Antibody Fv variants against a Moraxellaceae Immunity protein 40 domain

A loop tyrosine, contacted by both antibody chains, marked the site on the target, an Immunity protein 40 domain-containing protein from Moraxellaceae. All structures and binding effects were computed predictions, not measurements.

Target sequence: MPIELIQDFFVLCNDEKILILGGDIYEKLQDGQFVATYDNWYYEGYNFSESIEMANIYLNKLNEENLYVSFILNN

Starting Fv: VH: EVQLVQSGAEVKKPGESLKISCKGSGYYFDNSSIGWVRQMPGKGLEWMGIIWPHNSEIRYSPSFQGQVTISADKSITTAYLQWSSLKASDTAMYYCARILNAGPEIKIYWGQGTLVTVSS VL: DIVMTQTPLSSPVTLGQPASISCRSSQSVLRRFGDTYLSWLQQRPGQPPRLLIYKVSNRASGVPDRFSGSGAGTDFTLKISRVEAEDVGVYYCMQSLGGTITFGGGTKVEIK

A model of the two together, with the target as the first chain:
Amino acid sequence: MPIELIQDFFVLCNDEKILILGGDIYEKLQDGQFVATYDNWYYEGYNFSESIEMANIYLNKLNEENLYVSFILNN
Amino acid sequence: EVQLVQSGAEVKKPGESLKISCKGSGYYFDNSSIGWVRQMPGKGLEWMGIIWPHNSEIRYSPSFQGQVTISADKSITTAYLQWSSLKASDTAMYYCARILNAGPEIKIYWGQGTLVTVSS
Amino acid sequence: DIVMTQTPLSSPVTLGQPASISCRSSQSVLRRFGDTYLSWLQQRPGQPPRLLIYKVSNRASGVPDRFSGSGAGTDFTLKISRVEAEDVGVYYCMQSLGGTITFGGGTKVEIK
Repeated sequence: MPIELIQDFFVLCNDEKILILGGDIYEKLQDGQFVATYDNWYYEGYNFSESIEMANIYLNKLNEENLYVSFILNN
Repeated sequence: EVQLVQSGAEVKKPGESLKISCKGSGYYFDNSSIGWVRQMPGKGLEWMGIIWPHNSEIRYSPSFQGQVTISADKSITTAYLQWSSLKASDTAMYYCARILNAGPEIKIYWGQGTLVTVSS
Repeated sequence: DIVMTQTPLSSPVTLGQPASISCRSSQSVLRRFGDTYLSWLQQRPGQPPRLLIYKVSNRASGVPDRFSGSGAGTDFTLKISRVEAEDVGVYYCMQSLGGTITFGGGTKVEIK
């Protein structure tokens, strides 16, 4: 998922009470390939609102174009 | 509570195979990486490799690439370290570690260690 | 590969006195998005390692405030303001960068 779209995804997670366990950050290269950045985060708690807030705080620190997140969900 | 419980001590001969285990509990197994660390008798810590269970990606230290196999079985929340043919120089303590970036905080949970003795 | 060099190799310290351990990396350990994933581990005799300090200067949960970390770039320091008997053990710096981990060689702290 492009990082530019995360706010719409967070609204969905809040409405559906989805627990975000974490995510991995990828970069899309100019040739269309995805490469791992090896930057990620994990949420250890059990509160879906808290998990969304942690994801939001982490992802808003990323300050580059062409970044994509792969979310780890508890579902 | 988060626990990593490793398999028991092993006494082996050179040339034998071995697979040791690290069972995680008290957390979602996909919610971290698992690393393996060697400590030879009286020596320091050596990074061997890491597995991310959620996507099955594995990275080895260059010193251990091709020397061991790291794997995981998510259905039983267990990571493995294995040798196809042990050498006397594989005699060491082996630790597993659950490593995670929990936002601003880094956390590491350690297994108790598995002593492997390889002798003729 | 990043090489982590610790000094001293051994630090005998009088009980209640300070100890200082240096860690130097062969290249910068700054992560792509601005964090420095430099950590300090303690290994007491006969025990697994434990995390003391993460991201240069942050104490892990349950770590006494006599432990402090500092540094930037390639040079990092762990300090123990007043060494206690329970602080005997080996201390390691550790870096994580790009999905790899490297340890320093270790520094033995002991009471003289």

Numbering is sequential along each chain, and binder residues carry the prefix VH or VL. The tyrosine, target Tyr38, lay against CDR-H2 and CDR-L1. CDR-H3 engaged target Tyr42 and Glu44, while CDR-H1 covered the strand residues Leu19 and Leu21.

VH His54Phe replaced a CDR-H2 histidine that hydrogen-bonded to target Asp24 and rested on Ile72. Swapped into the baseline (the best design so far), it greatly impaired predicted binding. The mutant could not be placed reliably, but a phenyl ring would presumably leave the aspartate without its polar partner.

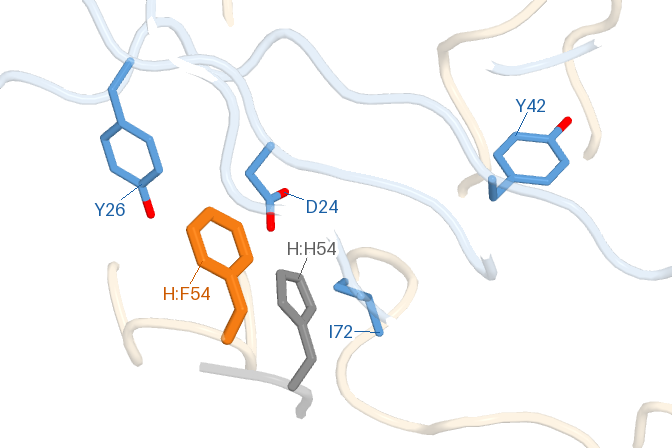
VH His54Phe near target Asp24 and Ile72, with the old side chain gray, the new one orange and target residues blue. The close-ups each come from a single predicted structure, whose polar contacts are dashed; some don't hold up in repeat predictions, and the text doesn't count them.

VH Tyr28Phe removed a CDR-H1 hydroxyl from a tyrosine that contacted target Leu19, Leu21 and Tyr46 and hydrogen-bonded to Asn74. The edit was neutral for predicted binding and was not kept. Phenylalanine preserved the packing without the bond, suggesting that the ring mattered more.

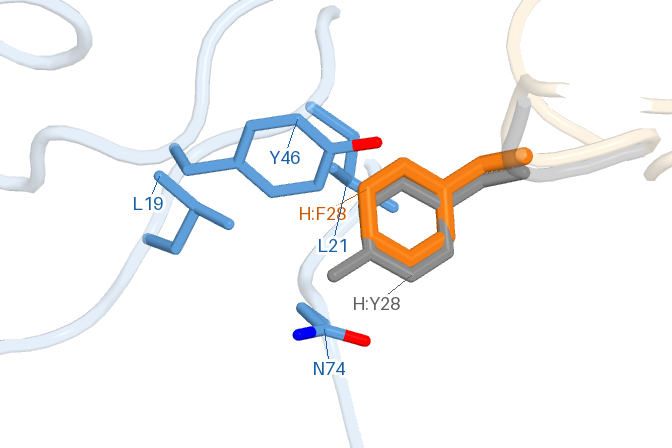
VH Tyr28Phe beside target Leu19, Leu21, Tyr46 and Asn74.

VH Tyr28Phe was next paired with VL Arg31Glu, at a CDR-L1 arginine that bonded to the target Tyr38 backbone and formed a salt bridge with Asp39. The prediction: essentially no change in binding, so the baseline stood. The glutamate lay against Asp39 despite their like charges, implying that this salt bridge contributed little.

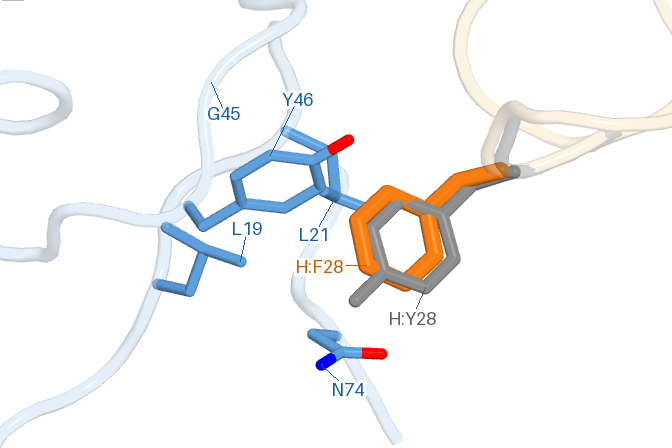
VH Tyr28Phe in the double mutant, with target Leu19, Leu21 and Asn74.

VH Ala102Gly trimmed a CDR-H3 residue that grazed target Tyr42 and Met54. The effect on predicted binding was positive, and the mutant became the baseline. Glycine made little contact, but VH Asn101 lost its bonds to target Asn40 and Tyr42 while the VH Glu105 backbone gained one to Tyr42. Added flexibility probably let the loop settle differently.

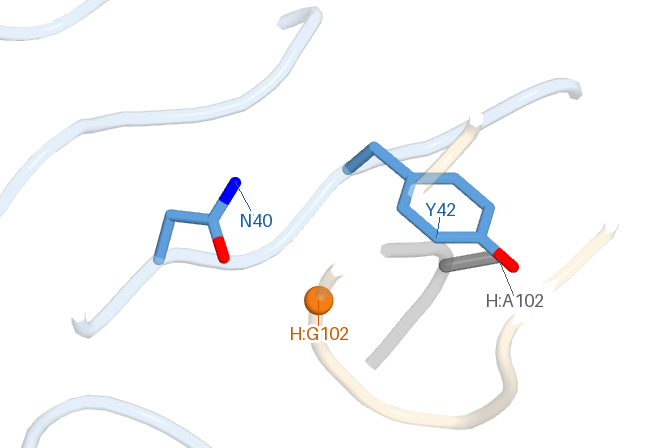
VH Ala102Gly near target Asn40 and Tyr42, with the old binder laid onto the new pose.

VH Asn101Gly removed a side chain that now only brushed target Asn40 and Tyr42. Introduced into the baseline, it weakened modelled binding and was dropped. The bond from VH Glu105 to target Tyr42 disappeared, so another glycine may have loosened the loop too far.

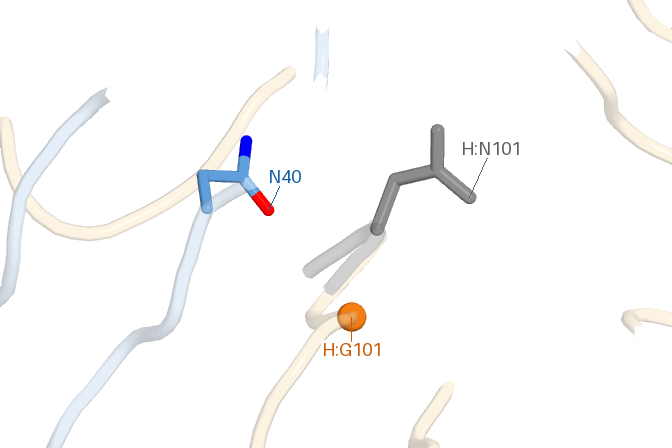
VH Asn101Gly beside target Asn40.

VH Pro104Phe replaced a CDR-H3 proline in marginal contact with target Tyr42 and Met54. The edit was favorable for predicted binding and was carried forward. The ring lay against target Trp41 and the helical residues Met54, Ile57 and Tyr58, probably burying hydrophobic surface that proline could not reach.

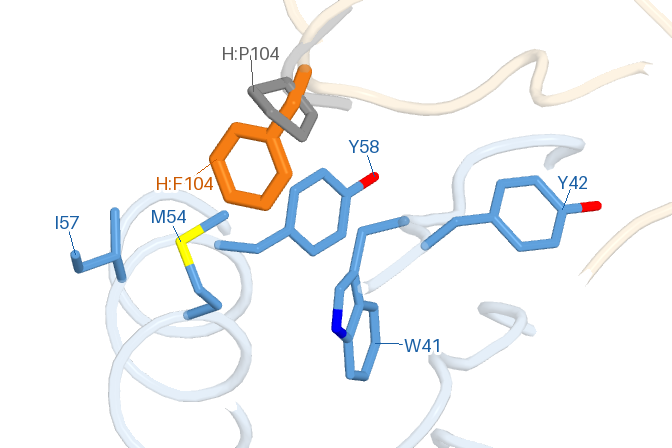
VH Pro104Phe with target Trp41, Met54, Ile57 and Tyr58.

VH Tyr28Phe was tested on this baseline, where the tyrosine retained its original contacts. The result: no appreciable change in computed binding or in the baseline. Again only the bond to target Asn74 was lost, and it appeared dispensable.

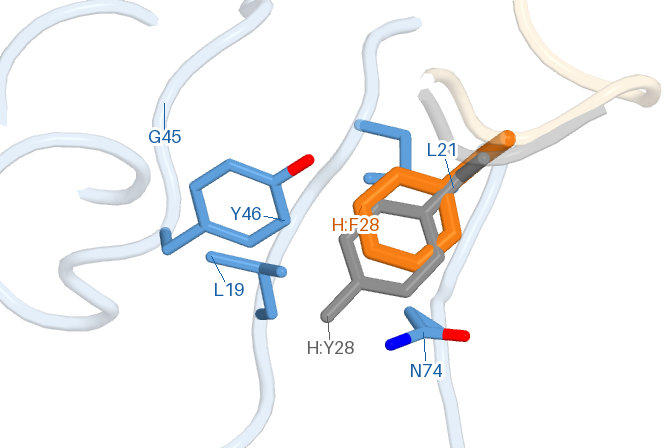
VH Tyr28Phe among target Leu19, Leu21, Tyr46 and Asn74.

VH Tyr109Arg exchanged a CDR-H3 tyrosine that hydrogen-bonded to target Glu44. Its effect on predicted binding was neutral, and it was not retained. Despite its complementary charge, arginine found no stable contact, perhaps because VH Arg98 and Lys107 already served that glutamate.

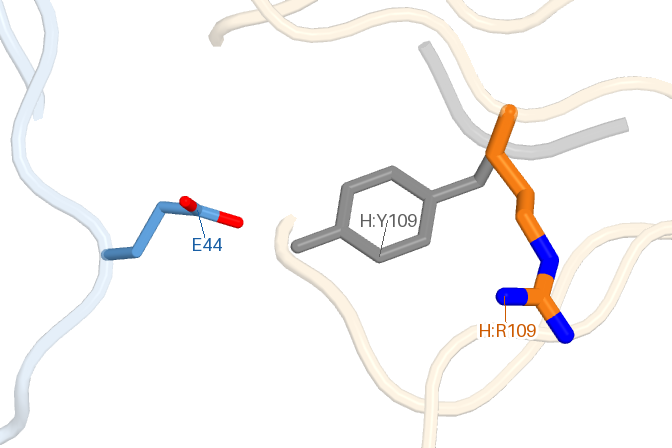
VH Tyr109Arg near target Glu44.

VH Tyr28Val and VH Asp30Phe together altered the tyrosine on the target's leucine patch and an aspartate that skimmed target Ile72. In the baseline, the pair impaired predicted binding and was discarded. Valine reached only Leu21, and phenylalanine added no real contact. Lost packing was a plausible cause, although neither edit was tested alone.

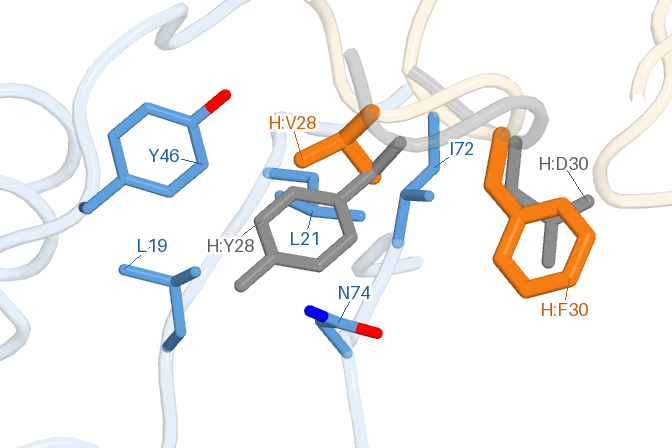
VH Tyr28Val and Asp30Phe with target Leu19, Leu21 and Ile72.

VH Phe104Ile and VL Phe33Ala removed the ring on the target helix and a CDR-L1 ring lying against target Asp39, Leu62 and Glu64. The combination was unfavorable for modelled binding and was dropped. Isoleucine scarcely reached target Ile57, and alanine contacted only Lys61. Either loss of aromatic packing could have been responsible.

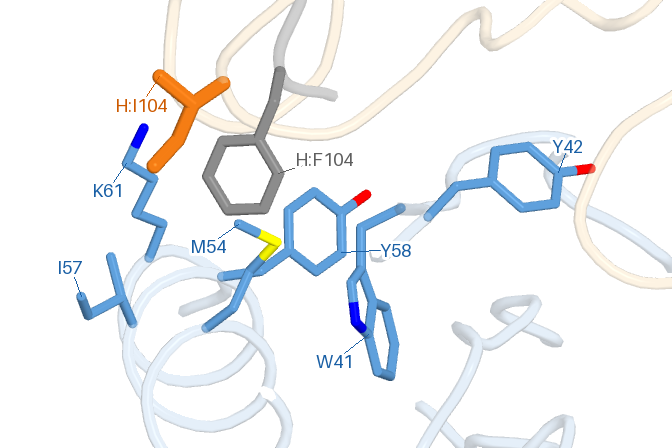
VH Phe104Ile with target Trp41, Ile57, Tyr58 and Lys61.

VH Asn101Tyr and VL Gly99Leu enlarged residues in light contact with the target, the first at Asn40 and Tyr42, the second, in CDR-L3, at Tyr38. The prediction: a worse binder, which was not kept. Leucine packed against Tyr38, but VH Phe104 shifted from target Trp41 and Met54 toward Lys61, which may have outweighed that gain.

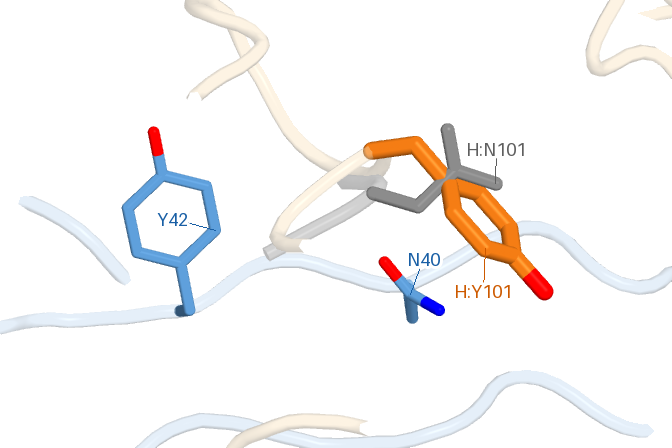
VH Asn101Tyr near target Asn40 and Tyr42.

VH Tyr109Leu and VL Arg31Asn replaced the tyrosine bonded to target Glu44 and the arginine contacting target Tyr38 and Asp39. Their effect on predicted binding was positive, and both entered the baseline. Asparagine hydrogen-bonded to Asp39, whereas leucine had no lasting contact. VH Tyr28 traded its bond with target Asn74 for one to the Gly45 backbone, and VH Trp52 regained contact with Tyr38. This rearrangement may have helped, but neither edit could be credited alone.

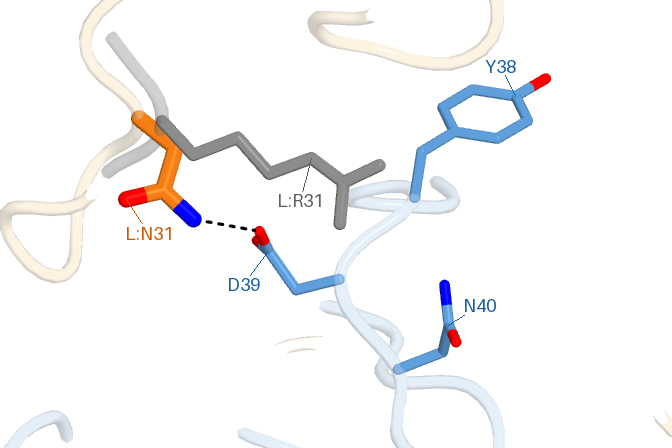
VL Arg31Asn beside target Tyr38, Asp39 and Asn40.

VH Tyr28Phe was repeated with the tyrosine now touching target Leu19, Leu21 and Glu44 and bonded to Gly45. Placed in the baseline, it left predicted binding about the same and was not adopted. The ring contacted both leucines, Tyr46 and Asn74, so the hydroxyl seemed optional here too.

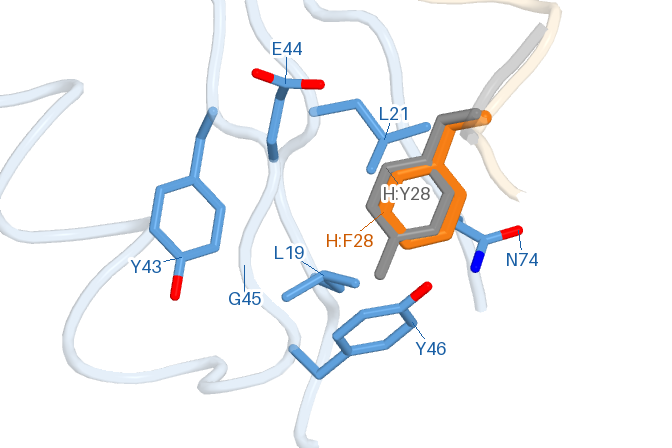
VH Tyr28Phe with target Leu19, Leu21, Glu44 and Gly45.

VH Glu105Met changed a CDR-H3 residue whose backbone bonded to target Tyr42. It was unfavorable for computed binding and was set aside. That bond persisted, so the contacts did not explain the decline.

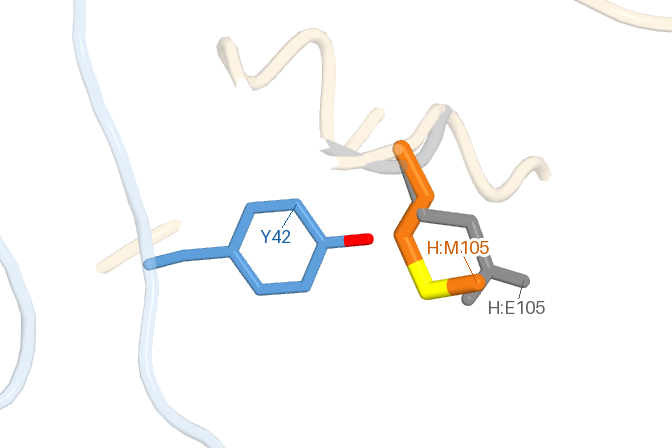
VH Glu105Met beside target Tyr42.

VH Gly102Glu and VH Lys107Ser replaced the glycine near target Asn40, Trp41 and Tyr42 and a lysine salt-bridged to Glu44. The prediction: a far worse binder, leaving the baseline unchanged. Serine made no stable contact, the new glutamate lay against Glu44 and bonded to its backbone, and VH Gly103 lost its backbone bond to Asn40. Charge repulsion, the missing salt bridge and loop rearrangement could all have contributed.

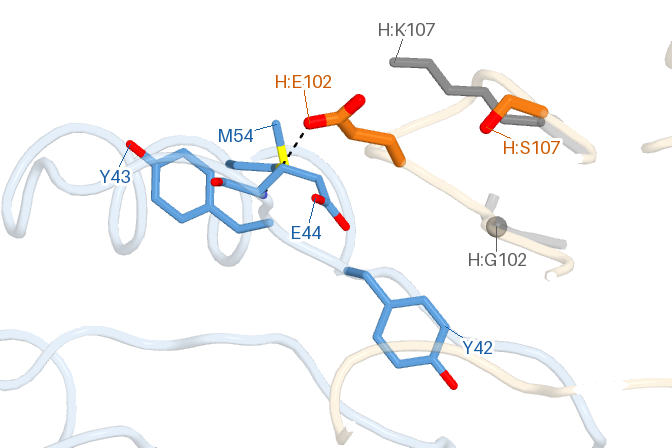
VH Gly102Glu and Lys107Ser near target Tyr42 and Glu44, with the old binder laid onto the new pose.

VH Lys107Val, as a single edit, replaced the same partner of target Glu44. Its effect on predicted binding was negative, and lysine was retained. Valine did not engage the target and other contacts held, pointing to the lost salt bridge as the cause.

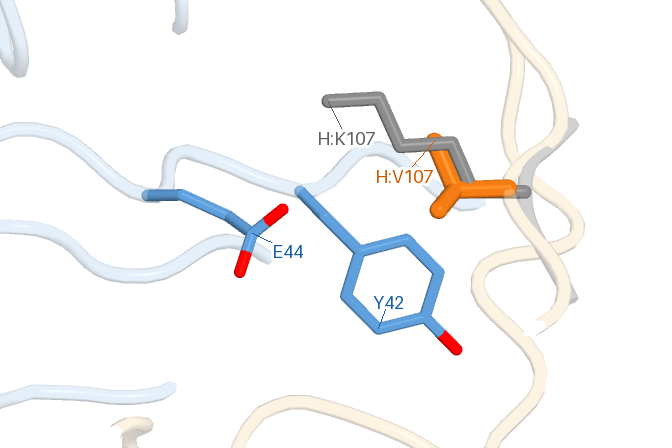
VH Lys107Val near target Tyr42 and Glu44.

VH Glu105Phe put a ring at the position backbone-bonded to target Tyr42. Substituted into the baseline, it reduced modelled binding and was rejected. The ring packed against Tyr42, but that bond was lost, as was one from the VH Gly103 backbone to target Lys61. Since methionine also fared worse, glutamate may have supported the loop indirectly.

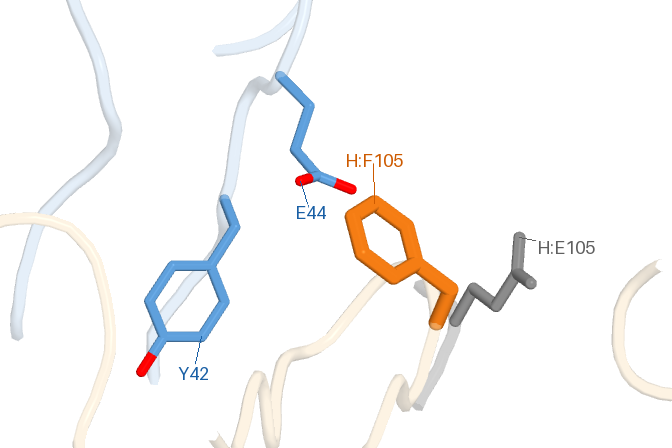
VH Glu105Phe with target Tyr42 and Glu44.

VH Tyr28Thr and VL Gly98Gln changed the tyrosine over target Leu19 and Leu21 and a CDR-L3 glycine that grazed target Tyr38. The pair was unfavorable for predicted binding and was not kept. Threonine hardly reached Leu21, and glutamine only skimmed target Thr37 and Tyr38. As with valine, loss of the ring was a likely cause but was not isolated.

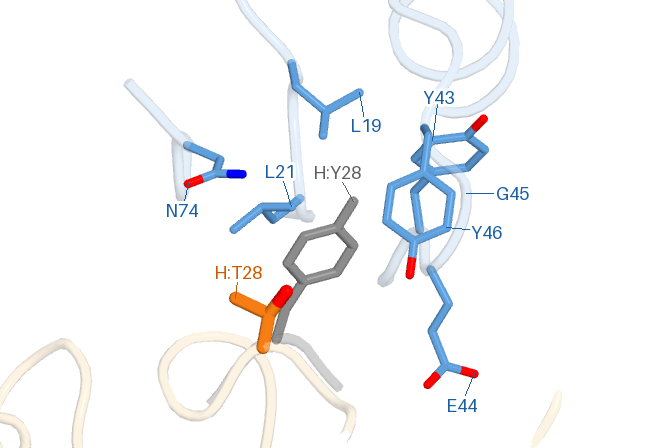
VH Tyr28Thr with target Leu19, Leu21, Glu44 and Gly45.

The best design overall combined VH Ala102Gly, Pro104Phe and Tyr109Leu with VL Arg31Asn. It was predicted to bind far better than the start, and its interface was modelled with confidence.

Final Fv: VH: EVQLVQSGAEVKKPGESLKISCKGSGYYFDNSSIGWVRQMPGKGLEWMGIIWPHNSEIRYSPSFQGQVTISADKSITTAYLQWSSLKASDTAMYYCARILNGGFEIKILWGQGTLVTVSS VL: DIVMTQTPLSSPVTLGQPASISCRSSQSVLNRFGDTYLSWLQQRPGQPPRLLIYKVSNRASGVPDRFSGSGAGTDFTLKISRVEAEDVGVYYCMQSLGGTITFGGGTKVEIK

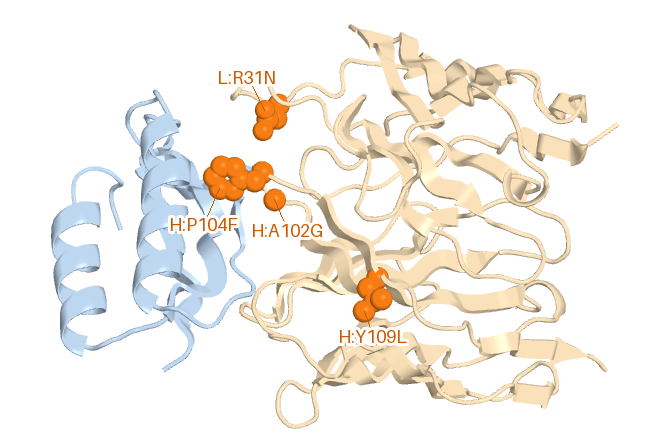
The final complex, with the target pale blue, the binder pale orange and side chains that differ from the start as orange spheres.

The predictions favored aromatic rings on the target's hydrophobic patches: phenylalanine at VH 104 against Trp41, Ile57 and Tyr58, and tyrosine or phenylalanine at VH 28 over Leu19 and Leu21. VL Phe33 covered target Leu62 and Leu67. Smaller residues at these positions fared worse, though only in double mutants.

Among polar contacts, the models favored VH His54 at target Asp24 and VH Lys107 at Glu44, and disfavored nonpolar replacements for either. The hydrogen bonds of VH Tyr28 and Tyr109 and the charge of VL Arg31 appeared expendable, and VL Asn31 was favored together with VH Leu109. Along target Asn40 to Tyr42, the preferred CDR-H3 had glycine at VH 102, asparagine at VH 101 and glutamate at VH 105. The predictions argued against a further glycine at VH 101 or a hydrophobic side chain at VH 105.